# A nanobody against a maltose acetyltransferase domain-containing protein

A surface that mixes charged and oily side chains poses an awkward chemical problem. Covering nonpolar groups releases water favorably, but covering a charge strips away water that the binder must then compensate for. This site, on a maltose acetyltransferase domain-containing protein, presented just such a mixture across helices, strands and loops.

The target sequence, possibly one domain of the protein: MKEIEKMKAGLEYSYDDEVISMFKLKAIKNSTRFNAIDDSDFEKQYEVLCEILGSVGTNVMMCKRFSFDNGKNIFIGNNFTGNYNLTILDIKEVYIGDNVMIGPNTLIQQLIIH

The starting nanobody: QVQLQESGGGLVQPGGSLRLSCAASGFTISTYQLRWYRQAPGEEREFVAFINEDGDSTNYADSVKGRFTISRDNGKNTLYLQMNSLKPEDTAVYFCVATDIINDDSWGQGTQVTVSS

Residues are numbered sequentially along each chain, without an antibody numbering scheme. All structures, and all verdicts on whether a change helped, hurt or left binding alone, came from computation rather than measurement. Each mutant was built from the running best and compared with it.

At the start, the nanobody's CDR3 loop lay against the target's helices and reached its K72. CDR1 also met the target loop carrying K72, while CDR2 covered target F75, E93 and Y95.

## CDR3 and the target's lysines

The first mutant carried D104E, and predicted binding was about the same. Binder D104 had formed a salt bridge with target K26, and glutamate, longer by a methylene, kept it. The long, flexible lysine could probably accommodate either reach. Binder I101 also gained packing against target V19, but the starting design remained the running best.

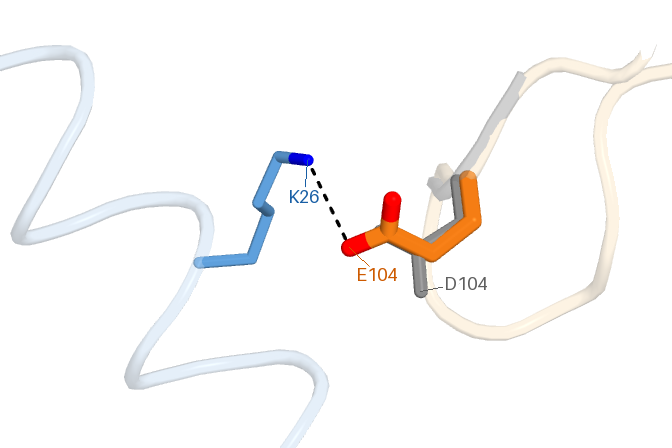
Binder change D104E beside target K26, with the old side chain in gray, the new one in orange and target residues in blue. The close-ups each come from a single predicted structure, whose polar contacts are dashed; a bond that most other predictions lack is treated as absent in the text.

I101V and N103E were made together, and the mutant ranked lower. Binder I101 had packed against target I4 and K8. Binder N103 had hydrogen-bonded to target N70, packed against K72 and made a backbone hydrogen bond with K26. The mutant could not be placed reliably on the target, so its contacts were unknown and neither change could be singled out.

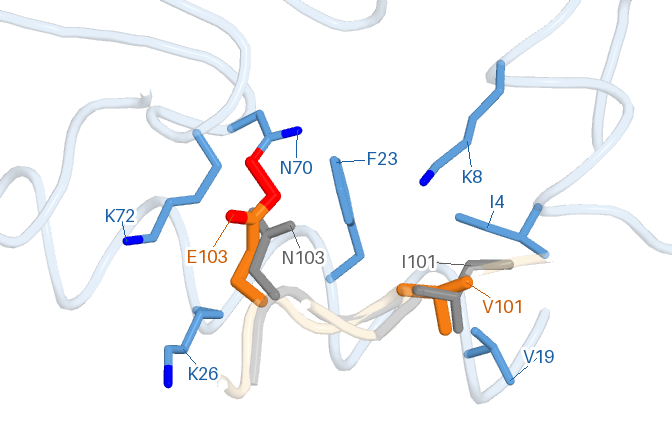
Binder changes I101V and N103E among target I4, K8, K26, N70 and K72.

N103H alone was predicted to weaken binding. Again no dependable structure of the complex emerged. In this design, a histidine ring may have been too bulky for the space that asparagine occupied beside target N70 and K72.

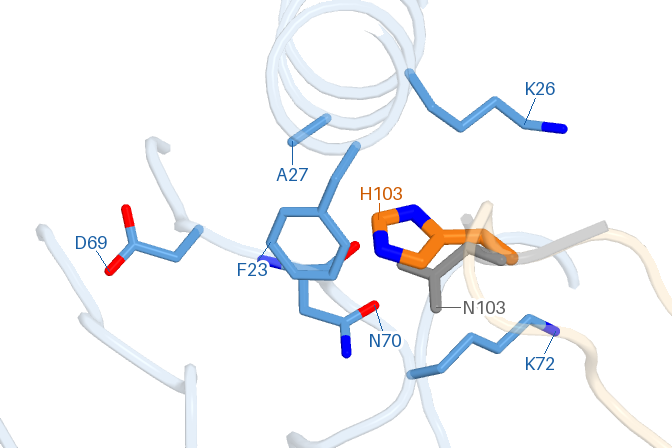
Binder change N103H near target K26, N70 and K72.

## The surface around target K72 and F75

With R35Y, in CDR1, the modelled interface improved greatly. Binder R35 had hydrogen-bonded to the backbone of target K72. Tyrosine preserved that bond and added packing against K72 and F75. A likely explanation is that its ring covered the lysine's hydrocarbon stem and the neighboring phenyl ring, while removing a positive charge from beside a lysine.

The surroundings shifted too. Binder T31, Q33 and Y37 gained hydrogen bonds involving target K8, N70 and the G54 backbone, respectively. Binder N52 lost its packing on target E93, and binder N59 lost contact with target S55 and F75. This mutant became the running best, and R35Y was carried forward.

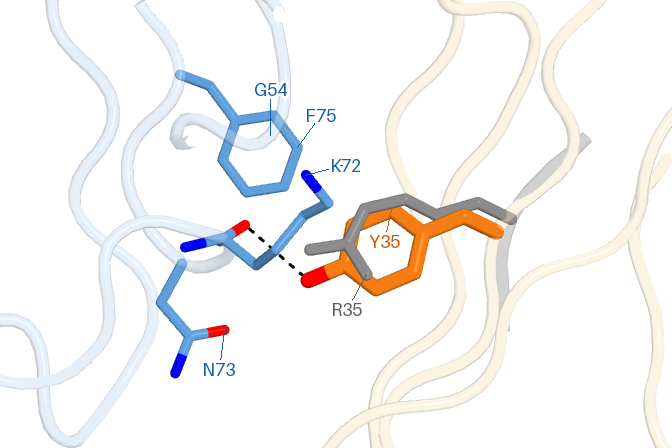
Binder change R35Y with target G54, K72, N73 and F75.

Combining Y35D with F50W made predicted binding much weaker, and left the binding arrangement uncertain. Aspartate removed the ring that had lain against target K72 and F75, while tryptophan enlarged the binder side chain resting on target F75 and E93. Lost packing, crowding or both could have been responsible.

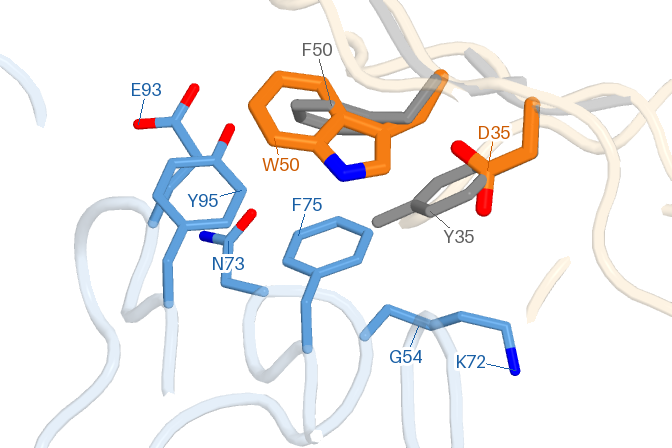
Binder changes Y35D and F50W near target K72, F75 and E93, with the mutant laid onto the earlier design's pose.

## CDR3 beside target K26 and K29

N103H and D104E were next introduced together, and the mutant ranked higher. Histidine kept the binder's backbone hydrogen bond with target K26. Glutamate kept a salt bridge with target K29, which had become the partner of binder D104 in the running best. Elsewhere, binder N52 regained packing on target E93, binder D56 came near that same acid, and binder I102 lost contact with target I4.

These contacts did not explain the gain, and neither change could take sole credit. Context evidently mattered, since N103H had been unfavorable in the starting design. After R35Y, binder N103 no longer engaged target N70 or K72, which may have left it freer to vary. Both changes joined R35Y in the new running best.

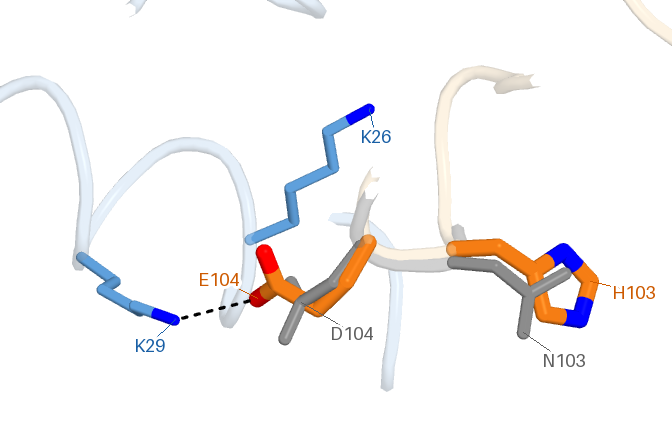
Binder changes N103H and D104E beside target K26 and K29.

## The contacts with target K72, Y95 and F23

A mutant carrying Y35R and S57V ranked far lower. It gave up the tyrosine ring against target K72 and F75, along with the serine hydroxyl at a binder position that had hydrogen-bonded to target E93 and Y95. No trustworthy model of the complex was obtained, and this mutant alone could not apportion the loss.

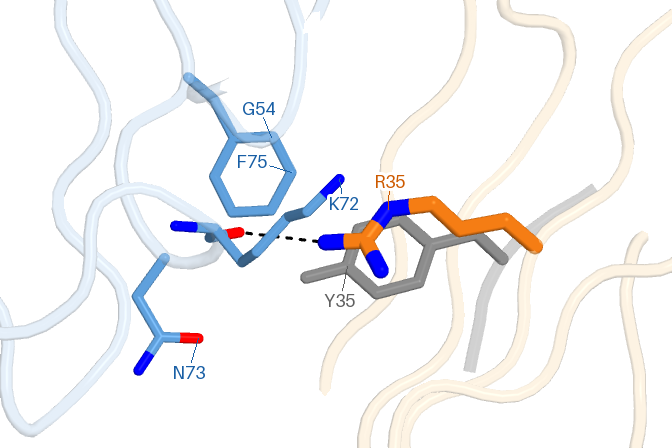
Binder change Y35R near target K72, N73 and F75.

When S57V was paired with I102M, the modelled interface deteriorated sharply. Binder V57 lost the serine's hydrogen bonds and only grazed target Y95, while binder N52 lost its hold on target E93. Binder M102 kept isoleucine's packing against target V19 and F23 and also reached I4. In addition, binder Q33 lost packing on target N73, and binder E44 approached the like-charged target E47. The damage looked concentrated around target E93, although either change could have contributed.

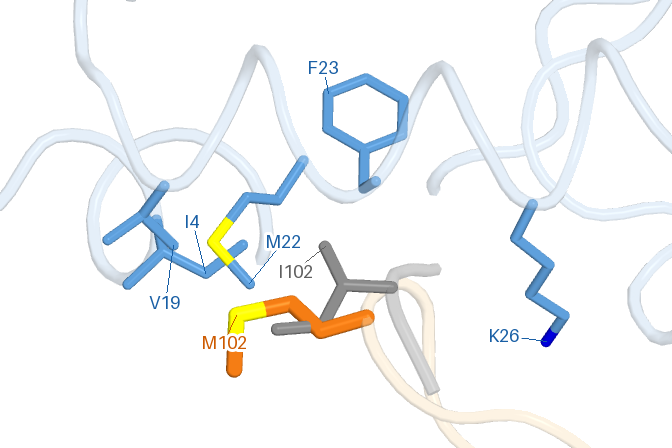
Binder change I102M among target I4, V19, M22, F23 and K26.

I102M by itself gave weaker predicted binding. This time methionine packed only against target F23, and the binder's salt bridge from D54 to target K92 disappeared, as did some packing on target N73 and E93. Methionine thus sat differently in the two mutants that carried it. Compact, branched isoleucine probably settled into this nonpolar patch better than a flexible chain could.

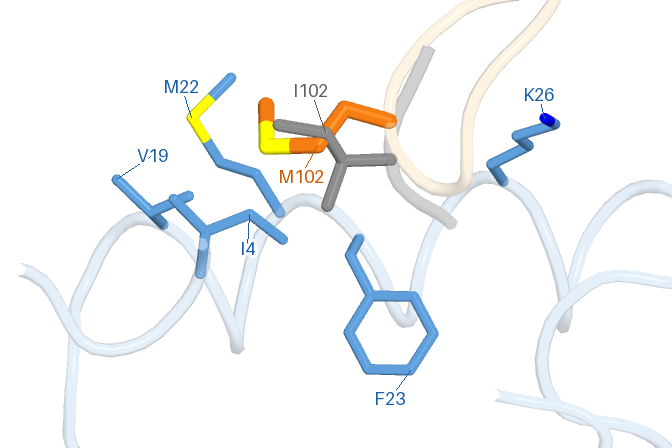
Binder change I102M beside target V19, M22 and F23.

On its own, S57V ranked lower. Valine packed against target Y95, but its side chain could not replace serine's hydrogen bonds to target E93 and Y95. Binder N52 and Y37 also lost packing on target E93 and K72, respectively. The position appeared to need a small polar group. S57V and I102M were therefore each unfavorable, consistent with their larger loss in combination.

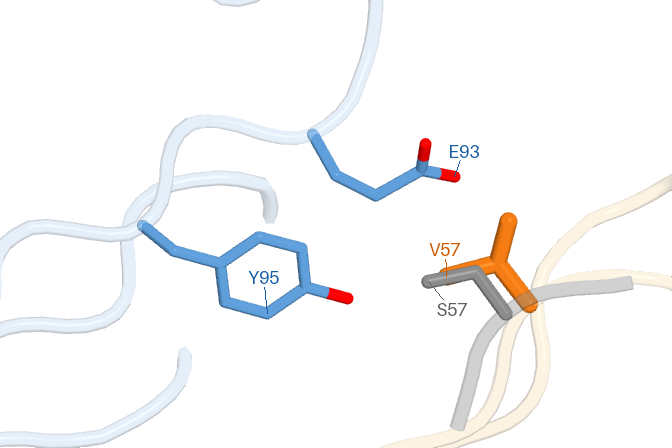
Binder change S57V next to target E93 and Y95.

## CDR1 and neighboring CDR2

S30N left predicted binding essentially unchanged. Neither serine nor asparagine at this binder position touched the target consistently, which probably explains the tolerance. Binder T31 and D100 gained packing on target K8, and binder I102 on target I4, without a clear benefit. The change was not kept.

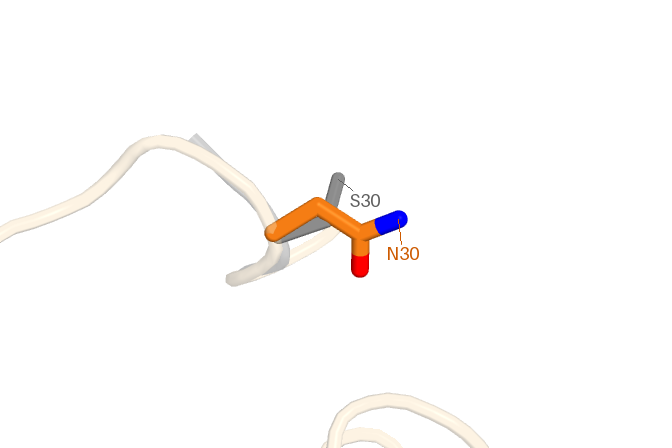
Binder change S30N, with no target residue close enough to be drawn.

The reversion Y35R, made alone, was predicted to weaken binding greatly. The complex could no longer be modelled with confidence. Together with the original R35Y mutant, this supported the inference that a neutral aromatic ring suited target K72 and F75 much better than arginine did. It also showed that Y35R was sufficient to account for the large loss when paired with S57V.

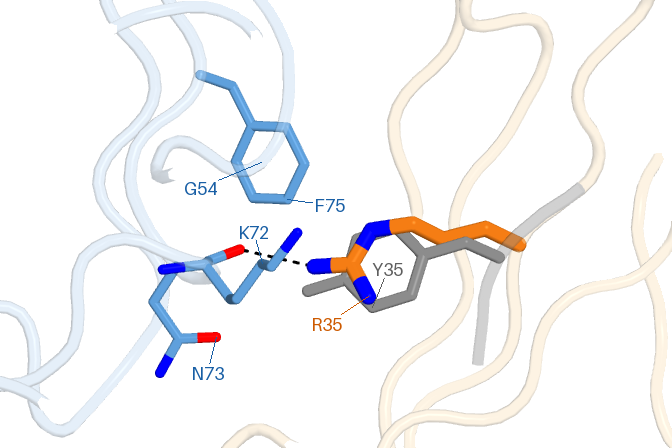
Binder change Y35R with target G54, K72, N73 and F75.

With Y32R and Y35R together, predicted binding was much weaker. No convincing placement on the target was found. Binder Y32 had made no lasting target contact, and removing binder Y35 was already enough for a loss of this size, so little could be learned about position 32.

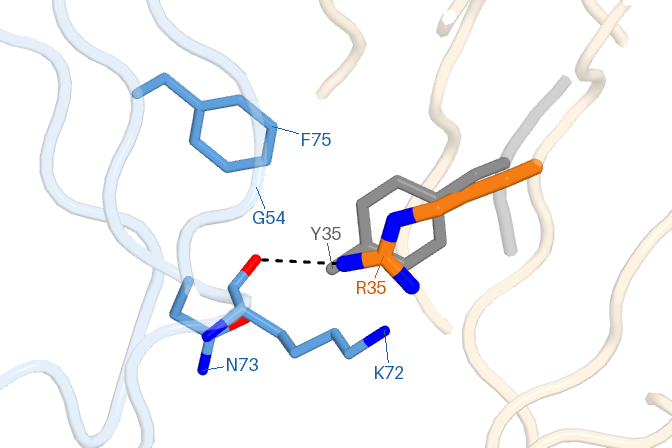
Binder change Y35R beside target K72, N73 and F75.

Y32R combined with E53D ranked lower. Binder R32, like the tyrosine before it, made no persistent contact with the target. Binder E53 had sat near the like-charged target E93, whereas aspartate formed a salt bridge with target K8. That exchange looked attractive, but binder Y37 lost packing on target K72, and binder Q33 traded packing on target N73 for a hydrogen bond. The pair did not reveal which change was responsible.

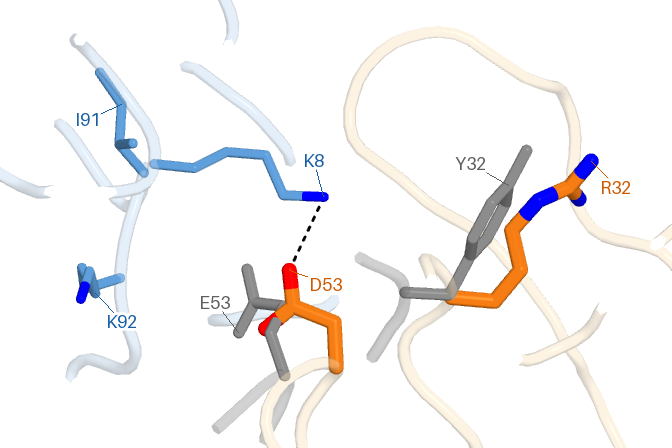
Binder changes Y32R and E53D, with target K8, I91 and K92.

## CDR2 over the target's strands

The modelled interface deteriorated greatly with S30N and F50M. Binder N30 again had no regular target partner, and binder M50 packed against target F75 and E93 as phenylalanine had. Around it, binder Q33, Y37 and N52 lost packing on target N73, K72 and E93, respectively, although Q33 gained a hydrogen bond to N73 and binder I102 reached target I4. Since S30N alone had been neutral, F50M was the likelier cause.

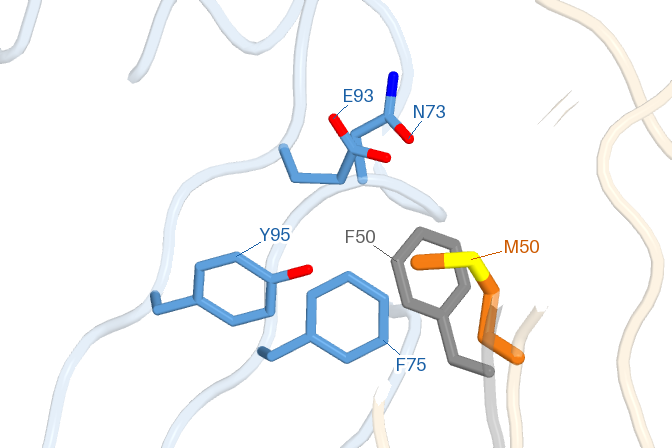
Binder change F50M among target N73, F75, E93 and Y95.

F50K ranked far lower. Lysine still packed against target F75 and E93 and even added a salt bridge with E93. However, binder N52 lost its hydrogen bond to that glutamate, and binder Q33 lost its bond to target N70 and its packing on N73, hydrogen-bonding to N73 instead. The new ion pair probably could not repay the loss of a flat ring and the cost of taking a charge out of water.

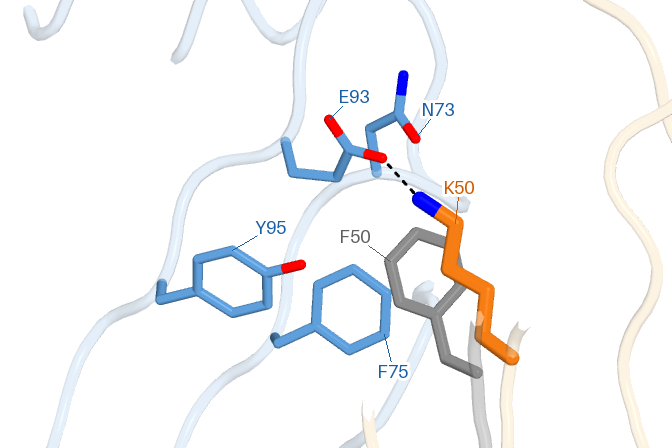
Binder change F50K beside target N73, F75, E93 and Y95.

Tested alone, F50M made predicted binding much weaker. Methionine retained the same target partners, F75 and E93, but binder Q33 and N52 again lost packing. A salt bridge from binder E53 to target K8 appeared, while that from binder D54 to target K92 was lost. Since uncharged methionine fared poorly, as lysine had, charge could not be the whole explanation. The rigid phenyl ring probably supplied a shape that supported the neighboring contacts.

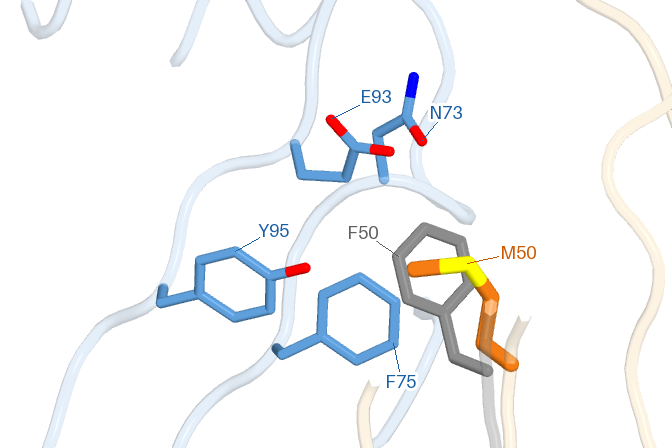
Binder change F50M near target F75, E93 and Y95.

E53D alone was predicted to weaken binding. Aspartate again left the vicinity of target E93 and paired with target K8. Meanwhile, binder S57 lost its hydrogen bond to E93, and binder Q33 once more exchanged packing on target N73 for a hydrogen bond. The shorter acid may have shifted CDR2 at a cost greater than the salt bridge was worth. This change was enough to account for the decline seen alongside Y32R.

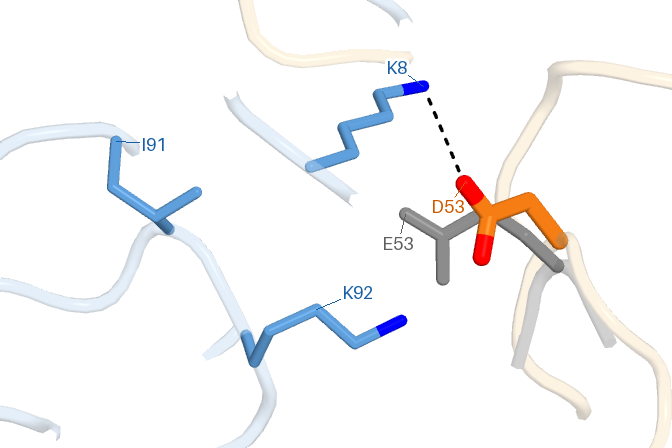
Binder change E53D with target K8, I91 and K92.

## CDR3 against the target's helices

The I101E mutant ranked far lower. Binder I101 had packed against target I4 and F23. Glutamate kept F23 but lost I4, instead packing against target K8 and forming a salt bridge with it, as binder E53 now also did. Binder N52 lost its hydrogen bond to target E93, and packing on target K72 and N73 diminished. A carboxylate was probably a poor substitute for a branched hydrocarbon against this nonpolar patch, even with a lysine in reach.

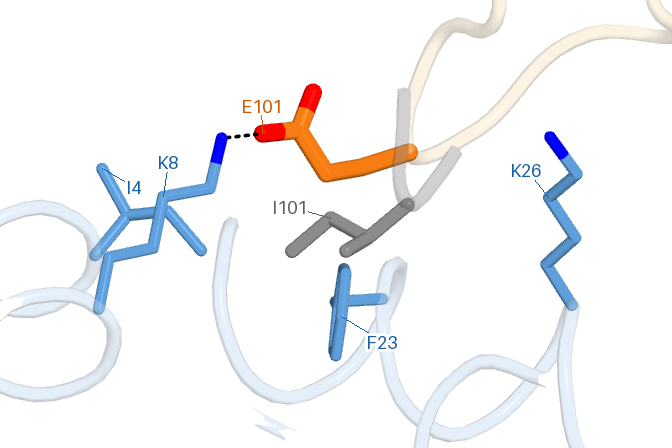
Binder change I101E among target I4, K8, F23 and K26, with the old binder laid onto the new pose.

## What this target asks of a binder

The best design overall carried R35Y, N103H and D104E. It ranked far higher than the start, although its modelled interface was only moderately confident.

Its sequence: QVQLQESGGGLVQPGGSLRLSCAASGFTISTYQLYWYRQAPGEEREFVAFINEDGDSTNYADSVKGRFTISRDNGKNTLYLQMNSLKPEDTAVYFCVATDIIHEDSWGQGTQVTVSS

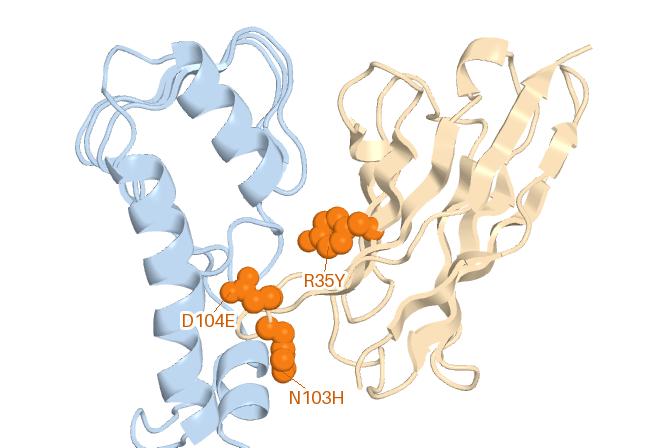
The whole final complex, with the target in pale blue, the binder in pale orange and the side chains that differ from the start as orange spheres.

The predictions favored an aromatic core, with binder Y35 against target K72 and F75, and binder F50 against target F75 and E93. They also favored isoleucine at binder positions 101 and 102, covering target I4, V19 and F23, and a small hydroxyl side chain at binder position 57, bonding to target E93 and Y95.

Binder acids D54, E104 and D105 met the target's lysines in the final model, although the need for D54 and D105 was never tested. H103 and E104 were favored as a pair in the presence of Y35. Binder position 30 tolerated either serine or asparagine.

The predictions argued against arginine at binder position 35, flexible chains at 50 or 102, valine at 57, a shorter acid at 53 and an acid at 101. Above all, they favored preserving close packing and existing hydrogen bonds over adding salt bridges to target K8 or E93 at their expense.